Mutations in an antibody Fv against ribosome hibernation promoting factor

The starting design is an antibody Fv that sits over a loop and the neighbouring strands of ribosome hibernation promoting factor from Alphaproteobacteria. All structures and binding changes described here come from computation, not measurement.

Target sequence: MEVTMAFRVSGRNLEVGEAMQERITERVRGATTKYFDGGFSGHATIGKDGFGYLTECVVHLDSGVTLEAEGMSADAYDSADKAADNIEKRLRRYKRKRTDHRDGRDKRTVS

Starting design: VH: QITLKESGPTLVKPTQTLTLTCTFSGFSLSTDSMIVSWIRQPPGKALEWLASILWDDIKHYNPSLKSRLTVTKDTSKNQVVLTMTNMDPVDTATYYCARYSFRRYDYWGQGTLVTVSS VL: DIQMTQSPSSLSTSVGDRVTITCRASQDVGKLLAWYQQKPGKAPKLLIYDATTLQSGVASRFSGSGSGTDFTFTISSLQPEDVATYFCQQYDDLPLTFGQGTKLEIK

The two are predicted to dock like this:
């Protein structure tokens, strides 16, 4: 059964093109479905400050857990990739904590 | 709990090199998208940003002071080190380290007053 | 460099009064502006970021408004513990720059 994703990407004082929106959304979907088999929602915001481009990413898992990460780079696409990488790191840590606590047993259905 | 603390000499003679260490806890520069910055405040004057170091070892310096500044980190010790060469009495200030996260300086050290005098 | 010009330089008023402090940037910084409170001998404390967003744990009597070059910081009803120096900071471009500050006192 396919899990529906509601993930919004927006810019802070800048326009975010469709290619960037799709890139971030697919990266977050891929990371989330790899480590979590429930539903999720979230958003990403891309802005620029004195240190460069900052992508902020928030993922709300159906378990009630919220994961937040950011990525910075002089390049906007790279900032988005870094934010997604950091979300994936948090998802991996989240799965490890659940797996270690449950001693390798997971009663949730893997889709 | 997130904390930062500055350490180093409080009295420096003109022309000497200042070395300050920021020791922090509750976050890491190796695994998070965090920036640690050095910011100083001369007595009765505005804060002045000096340098920043990012988790990926990118460094930024105030252009007016760039030739005198070096910032480094030791992620295993949760430390950031500022070196400032050729100190002068006008460099007398309280020196802060601060964390920049989600586009704001949300945590600051207590500051250390450095006096430059003969 | 983006200069931050703050006014007034000092202000003396009564408990319960509305306090307004202004900050002008020499260039358009969008909403990339923060407000800090600093008490003598202490590190700055962040109150407001992104021009209008209240930092977690900060009392609701503090507020900010503006964008571009003109910004306003407001304390809706001054309390005794609000005696401090207040200053703005832009983070749109490097070098990051701060206003000189406004020293707030109670009559």
């Amino acid at each position: 059964m396919e899990v529906t994703m509601a993930f919004r990407v927006s810019g802070r004082n800048l326009e975010v093109g469709e290619a960037m929106q799709e890139r971030i959304t697919e990266r977050v979907r891929g990371a989330t479905t790899k480590y979590f088999d429930g539903g999720f929602s979230g958003h990403a915001t891309i802005g620029k400050d004195g240190f460069g481009y900052l992508t902020e990413c928030v993922v709300h898992l159906d378990s009630g857990v919220t994961l937040e990460a950011e990525g910075m780079s002089a390049d906007a696409y790279d900032s988005a990739d870094k934010a997604a990488d950091n979300i994936e790191k948090r998802l991996r840590r989240y799965k490890r904590k659940r797996t270690d606590h449950r001693d390798g047993r997971d009663k949730r259905t893997v889709s | 709990q997130i904390t930062l603390k500055e350490s180093g000499p409080t009295l420096v003679k003109p022309t000497q090199t200042l070395t300050l260490t920021c020791t922090f806890s509750g976050f890491s520069l190796s695994t998070d998208s965090m920036i640690v910055s050095w910011i100083r405040q001369p007595p009765g004057k505005a804060l002045e940003w000096l340098a920043s170091i990012l988790w990926d070892d990118i460094k930024h310096y105030n252009p007016s002071l760039k030739s005198r500044l070096t910032v480094t980190k030791d992620t295993s010790k949760n430390q950031v080190v500022l070196t400032m060469t050729n100190m002068d009495p006008v460099d007398t200030a309280t020196y802060y380290c601060a964390r920049y996260s989600f586009r704001r300086y949300d945590y600051w050290g207590q500051g250390t007053l450095v006096t430059v005098s003969s | 460099d983006i200069q931050m010009t703050q006014s007034p330089s000092s202000l003396s008023t009564s408990v319960g009064d509305r306090v307004t402090i202004t900050c002008r940037a020499s260039q358009d910084v969008g909403k990339l502006l923060a407000w800090y409170q600093q008490k003598p001998g202490k590190a700055p404390k962040l109150l407001i970021y992104d021009a209008t967003t209240l930092q977690s744990g900060v009392a609701s009597r503090f507020s900010g408004s503006g964008s571009g070059t003109d910004f306003t910081f407001t304390i809706s009803s001054l309390q005794p513990e609000d005696v401090a120096t207040y200053f703005c900071q832009q983070y749109d471009d490097l070098p990051l720059t701060f206003g000189q500050g406004t020293k707030l006192e109670i009559k």

Numbering is sequential along each chain. Binder residues are marked VH or VL, and unmarked residues belong to the target.

The target's loop residue F51 lies among VH I35, VH S52, VH H60, VH Y100, VL L94 and VL L96. Beside it, G50 forms backbone hydrogen bonds with VL Y91 and VL D92, while D49 hydrogen-bonds to VH Y100 and rests against VL L32. On the strands, M72 meets VH I35, VH W55 and VH Y100, and VH F102 lies against E56 and E70. VH R103 forms a salt bridge with E56 but sits near the like charge of R12.

Candidate 1. VH S52F with VH R103L is expected to weaken the complex greatly. The first mutation puts a large ring where a small serine touches F51, and the second removes the charge that pairs with E56. The variant cannot be placed reliably on the target, so crowding and a lost salt bridge are only plausible causes. The starting design is kept.

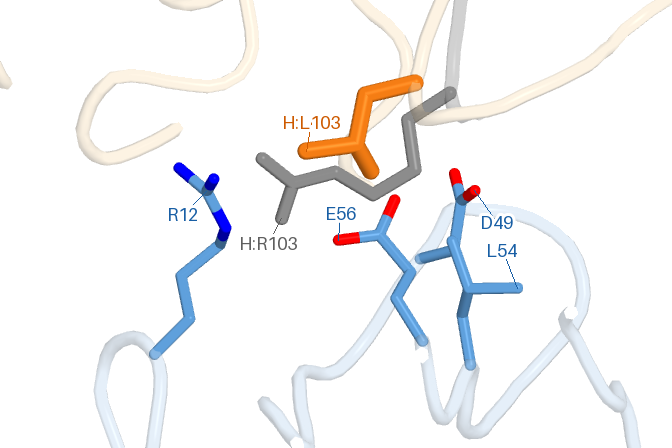
VH R103L is shown with target R12, D49, L54 and E56, with the old side chain gray, the new one orange and target residues blue. The close-ups each come from a single predicted structure, whose polar contacts are dashed; only those that persist from model to model count as bonds in the text.

Candidate 2. Predicted binding for the VH S33A, VH S52W variant seems far weaker than for the starting design. VH S33 only grazes E70 and N86, whereas VH S52 lies directly against F51. No dependable pose emerges, but an oversized tryptophan beside F51 is a likelier cause than a missing hydroxyl at the edge. Neither mutation is retained.

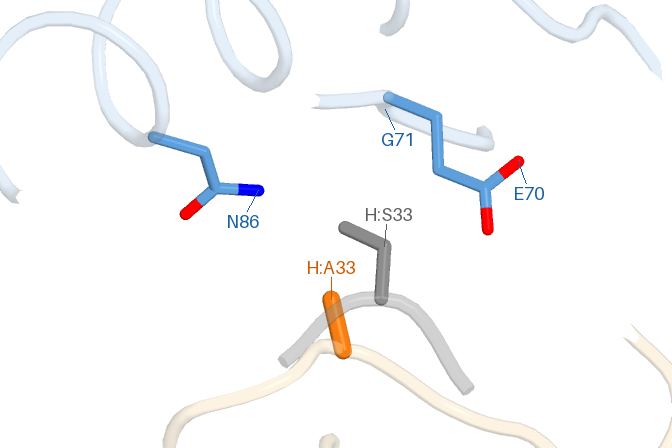
VH S33A is shown with target E70, G71 and N86, with the variant overlaid on the earlier design's pose.

Candidate 3. For VL G30D with VL D92E, the computed binding outlook is likely neutral. The new aspartate hydrogen-bonds to N13, which the glycine hardly reaches, yet the pair brings no net gain. VL E92 preserves the bond to G50, as suits a contact made through the backbone. The starting design remains the best design so far.

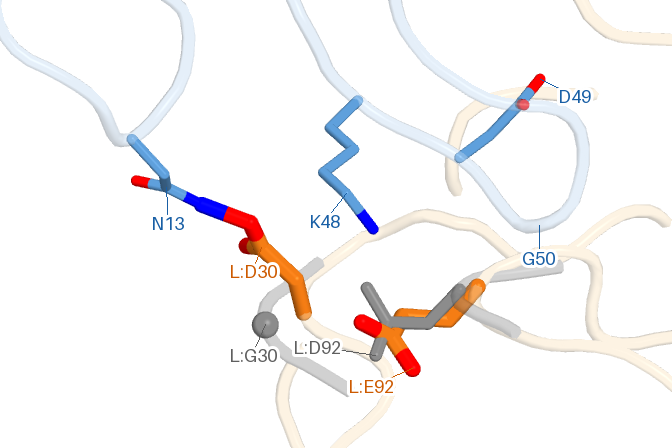
VL D92E and VL G30D are shown with target N13, K48, D49 and G50.

Candidate 4. VH S52L with VL D50W is expected to make the complex much weaker. Leucine adds bulk beside F51, and tryptophan replaces an acid lying just within reach of R12. Either could be harmful, and without a trustworthy pose their effects cannot be separated. Both are dropped.

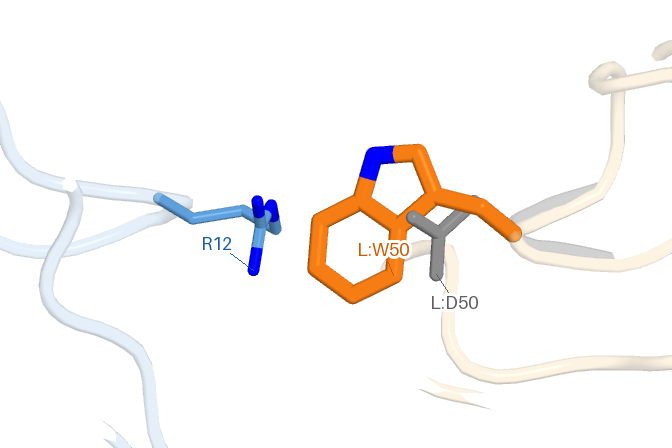
VL D50W is shown with target R12, with the variant overlaid on the earlier design's pose.

Candidate 5. Modelled binding for the VH I35D, VL L96W variant seems far weaker than for the starting design. Both original side chains touch F51, and VH I35 also touches M72. The new arrangement is uncertain, but burying a charge against these nonpolar residues is probably costly, and tryptophan may crowd the site. The pair is discarded.

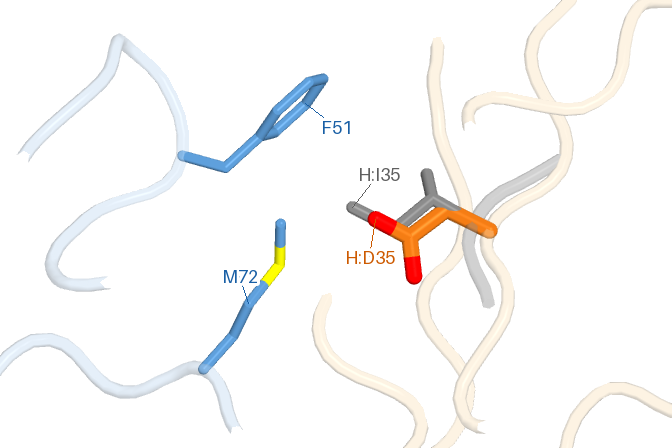
VH I35D is shown with target F51 and M72, with the variant overlaid on the earlier design's pose.

Candidate 6. For VL G30N with VL K31D, the predicted binding outlook is positive. Both original residues merely brush N13. Now VL N30 rests against it, while VL D31 hydrogen-bonds to it and forms a salt bridge with R12. Exchanging a positive charge for a negative one near this arginine plausibly helps, though the gain belongs to the pair. This becomes the best design so far.

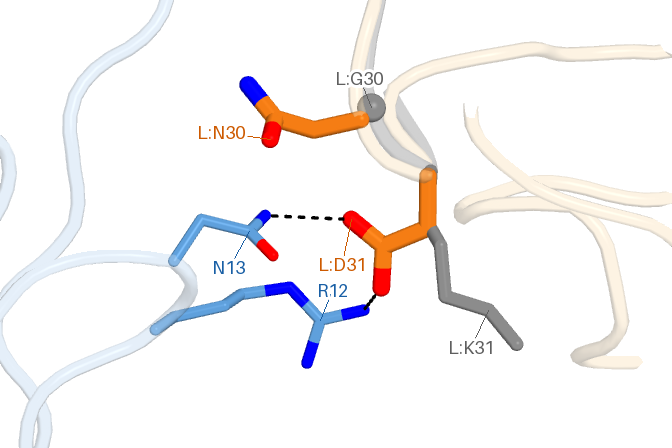
VL K31D and VL G30N are shown with target R12 and N13.

Candidate 7. VH W55I with VH S101R is expected to strengthen the complex. By this stage VH W55 only skims M72 and K82, and isoleucine makes no lasting contact. VH R101, like the serine before it, scarcely reaches E70, while elsewhere VH D32 gains a salt bridge with R90. Added positive charge near E70 may help, but the local contacts do not clearly explain the gain. Both mutations are carried forward.

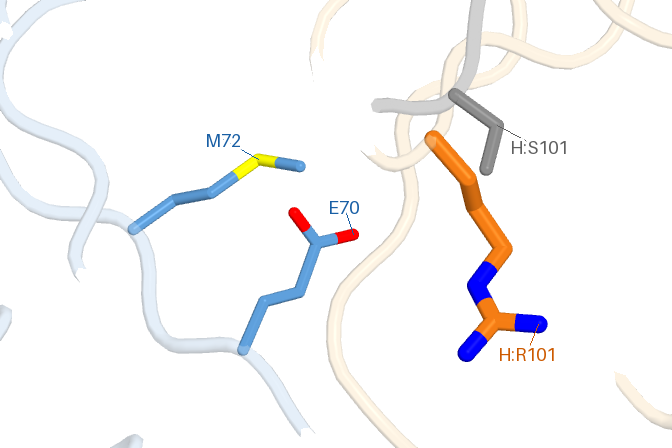
VH S101R is shown with target E70 and M72.

Candidate 8. With VH S52Y, VH R101F, VL D31N and VL L96T, predicted binding seems far weaker than for the best design so far. These mutations alter two neighbours of F51, remove the positive charge near E70 and neutralize the acid paired with R12. No reliable pose is found, as with the earlier enlargements of VH S52, although any of the four could contribute. None is kept.

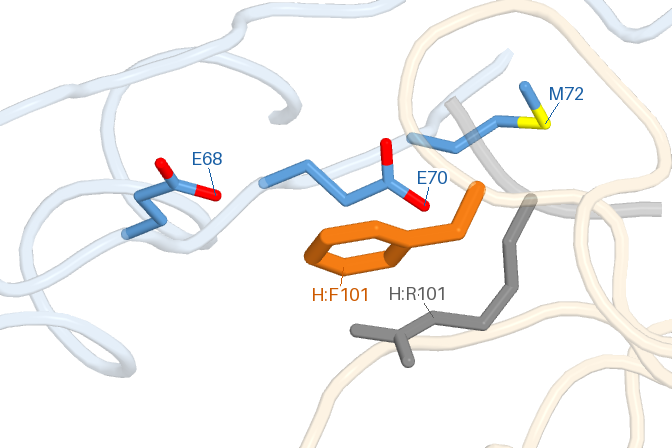
VH R101F is shown with target E68, E70 and M72.

Candidate 9. For VH R103D with VL N30G, the computed binding outlook is strongly negative. Aspartate turns the like-charge encounter with R12 into a salt bridge. However, VH F102 shifts from E56, E68 and A69 toward R12, G47 and K48, and VL G30 loses contact with N13. An acid may be unwelcome so near E56, and one new salt bridge apparently cannot offset the losses around it. Candidate 7 remains the best design so far.

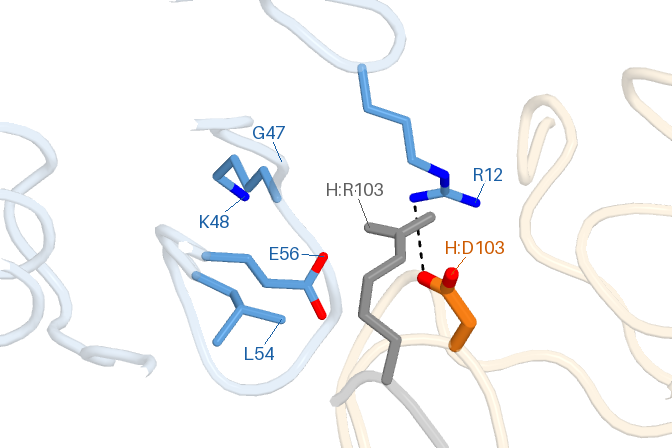
VH R103D is shown with target R12, G47, K48, L54 and E56.

Candidate 10. Together, VH D32S, VH S33G, VH I35V and VH F102R are expected to strengthen the complex. Where phenylalanine lay against E56, E68 and E70, VH R102 forms salt bridges with all three, a natural match for an acidic patch. VH S32 gives up the R90 salt bridge, instead hydrogen-bonding to the M72 backbone and touching K82. VH G33 eases off E70, VH V35 keeps both F51 and M72, and VH L54 gains contact with M72. The arginine is an appealing explanation, but its effect is not isolated. All four mutations are carried forward.

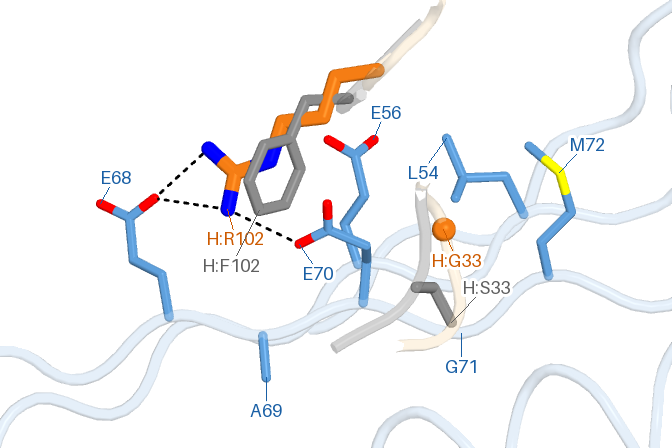
VH F102R and VH S33G are shown with target L54, E56, E68, A69, E70, G71 and M72.

Candidate 11. Modelled binding with VH V35W, VH L54F, VL L32Y and VL D50W seems far weaker than for the best design so far. The two VH aromatics keep their predecessors' partners, and VL Y32 adds contacts with R12 and K48. VL W50 still touches R12 but cannot form a salt bridge. Meanwhile VH R103 moves toward G47 and D49, VH Y100 loses its packing against D49, and VH R102 loses its bridge to E56. The added bulk appears to disturb well-matched polar contacts, and the set is dropped.

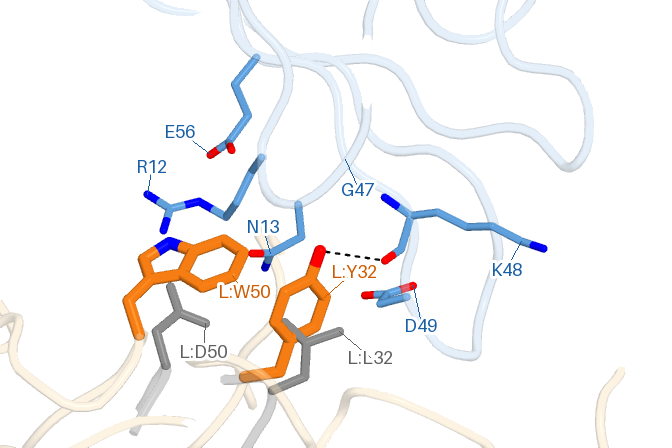
VL L32Y and VL D50W are shown with target R12, N13, G47, K48, D49 and E56.

Candidate 12. For VH S32G, VH S52L, VH D56G and VH R101Q, the predicted binding outlook is strongly negative. In the best design so far, VH S32 contacts M72 and K82, VH D56 pairs with K82, and VH R101 pairs with E70. The variant has no dependable pose, which may reflect the removal of these two charges, leucine crowding F51, or both. It is set aside.

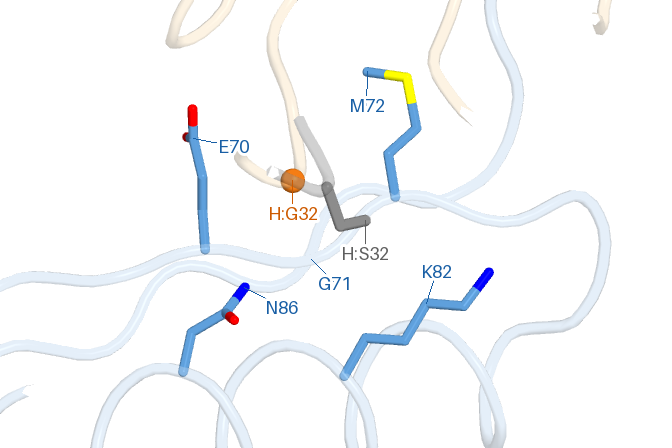
VH S32G is shown with target E70, G71, M72, K82 and N86.

Candidate 13. VH S32D, VH H60K, VH Y105F and VL L96F are expected to leave the strength of the complex about unchanged. VH D32 keeps the hydrogen bond to the M72 backbone and touches G71 in place of K82. VH K60 and VL F96 still meet F51, VH L54 moves to it from M72, and VH F105 loses only a faint contact. The main interactions survive, which probably explains the tolerance. The mutations are not adopted.

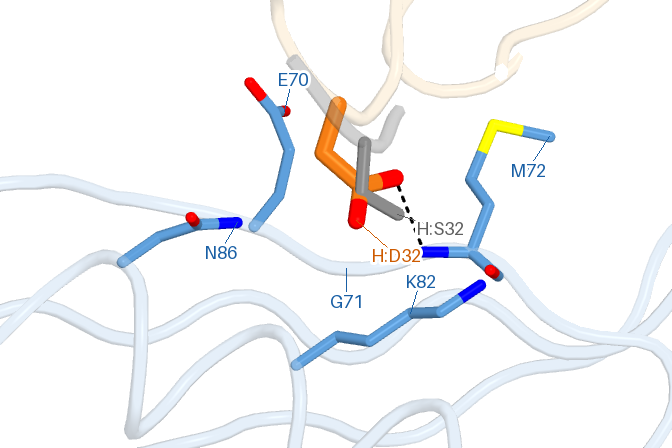
VH S32D is shown with target E70, G71, M72, K82 and N86.

Candidate 14. Computed binding with VH G33Y, VH D56E, VH R102I and VH R103L seems far weaker than for the best design so far. VH Y33 settles against E70 and M72, and VH E56 preserves the bridge to K82. Replacing the two arginines, however, removes their salt bridges to the acidic patch, and the pairing of VL D31 with R12 is among further losses elsewhere. Nonpolar contact appears to be a poor substitute for charge pairing here. Nothing is carried forward.

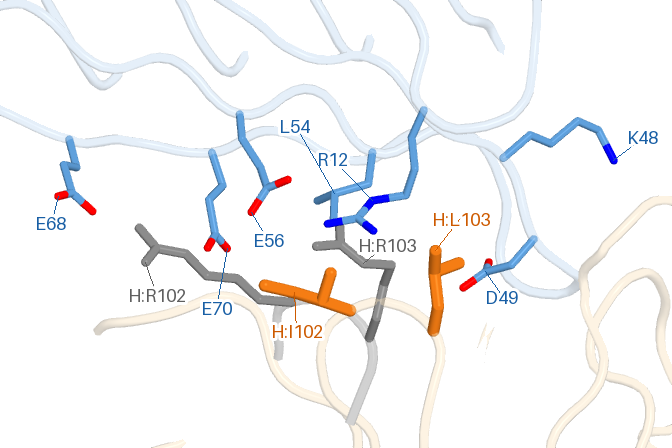
VH R102I and VH R103L are shown with target R12, K48, D49, L54, E56, E68 and E70.

Candidate 15. For VH S37D with VL D50S, the modelled binding outlook is strongly negative. VL S50 offers R12 a hydrogen bond in place of a salt bridge. VH D37, like the serine, only grazes F51, but it brings a charge near that nonpolar ring. VH Y100 also loses its packing against D49, and VH R102 its bridge to E56. Either mutation could be responsible, and neither is kept.

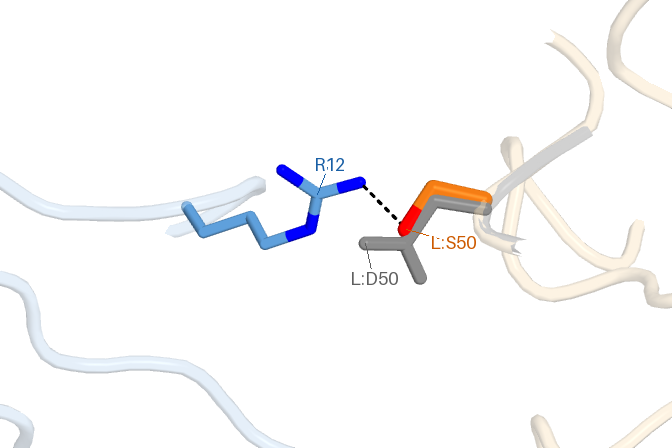
VL D50S is shown with target R12.

The best design overall is candidate 10, which has a confidently modelled interface and is predicted to bind far better than the starting design. It carries VH D32S, VH S33G, VH I35V, VH W55I, VH S101R, VH F102R, VL G30N and VL K31D.

Final design: VH: QITLKESGPTLVKPTQTLTLTCTFSGFSLSTSGMVVSWIRQPPGKALEWLASILIDDIKHYNPSLKSRLTVTKDTSKNQVVLTMTNMDPVDTATYYCARYRRRRYDYWGQGTLVTVSS VL: DIQMTQSPSSLSTSVGDRVTITCRASQDVNDLLAWYQQKPGKAPKLLIYDATTLQSGVASRFSGSGSGTDFTFTISSLQPEDVATYFCQQYDDLPLTFGQGTKLEIK

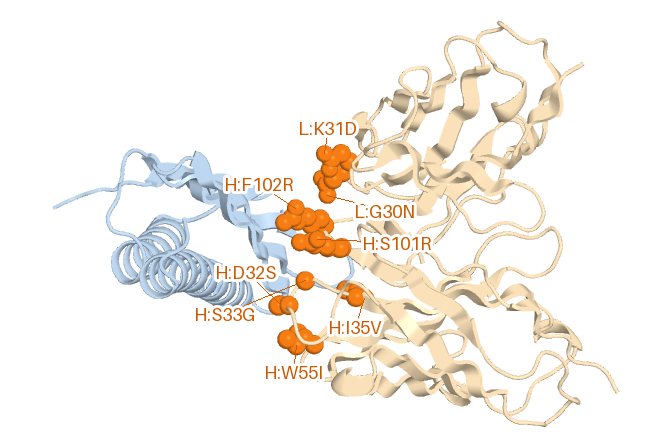
The whole final complex is shown with the target pale blue, the binder pale orange and side chains that differ from the start as orange spheres.

The predictions favor a close-fitting pocket around F51, with valine or isoleucine at VH 35, serine at VH 52, and the existing VH Y100, VL L94 and VL L96. Lysine at VH 60 and phenylalanine at VL 96 appear tolerated. VL 91 and VL 92 hold G50 through their backbones, and VH 32 reaches the M72 backbone with a small polar residue.

Around this pocket, the predictions favor complementary charge. That means arginines at VH 101 to 103 facing E56, E68 and E70, acids at VL 31 and VL 50 facing R12, and an acid at VH 56 facing K82, with asparagine at VL 30 beside N13. They disfavor a large residue at VH 52, acids near F51, several added aromatics at once, and loss of the charges at VH 102, VH 103 or VL 50. Because every candidate combines mutations, each preference for a single position remains an inference.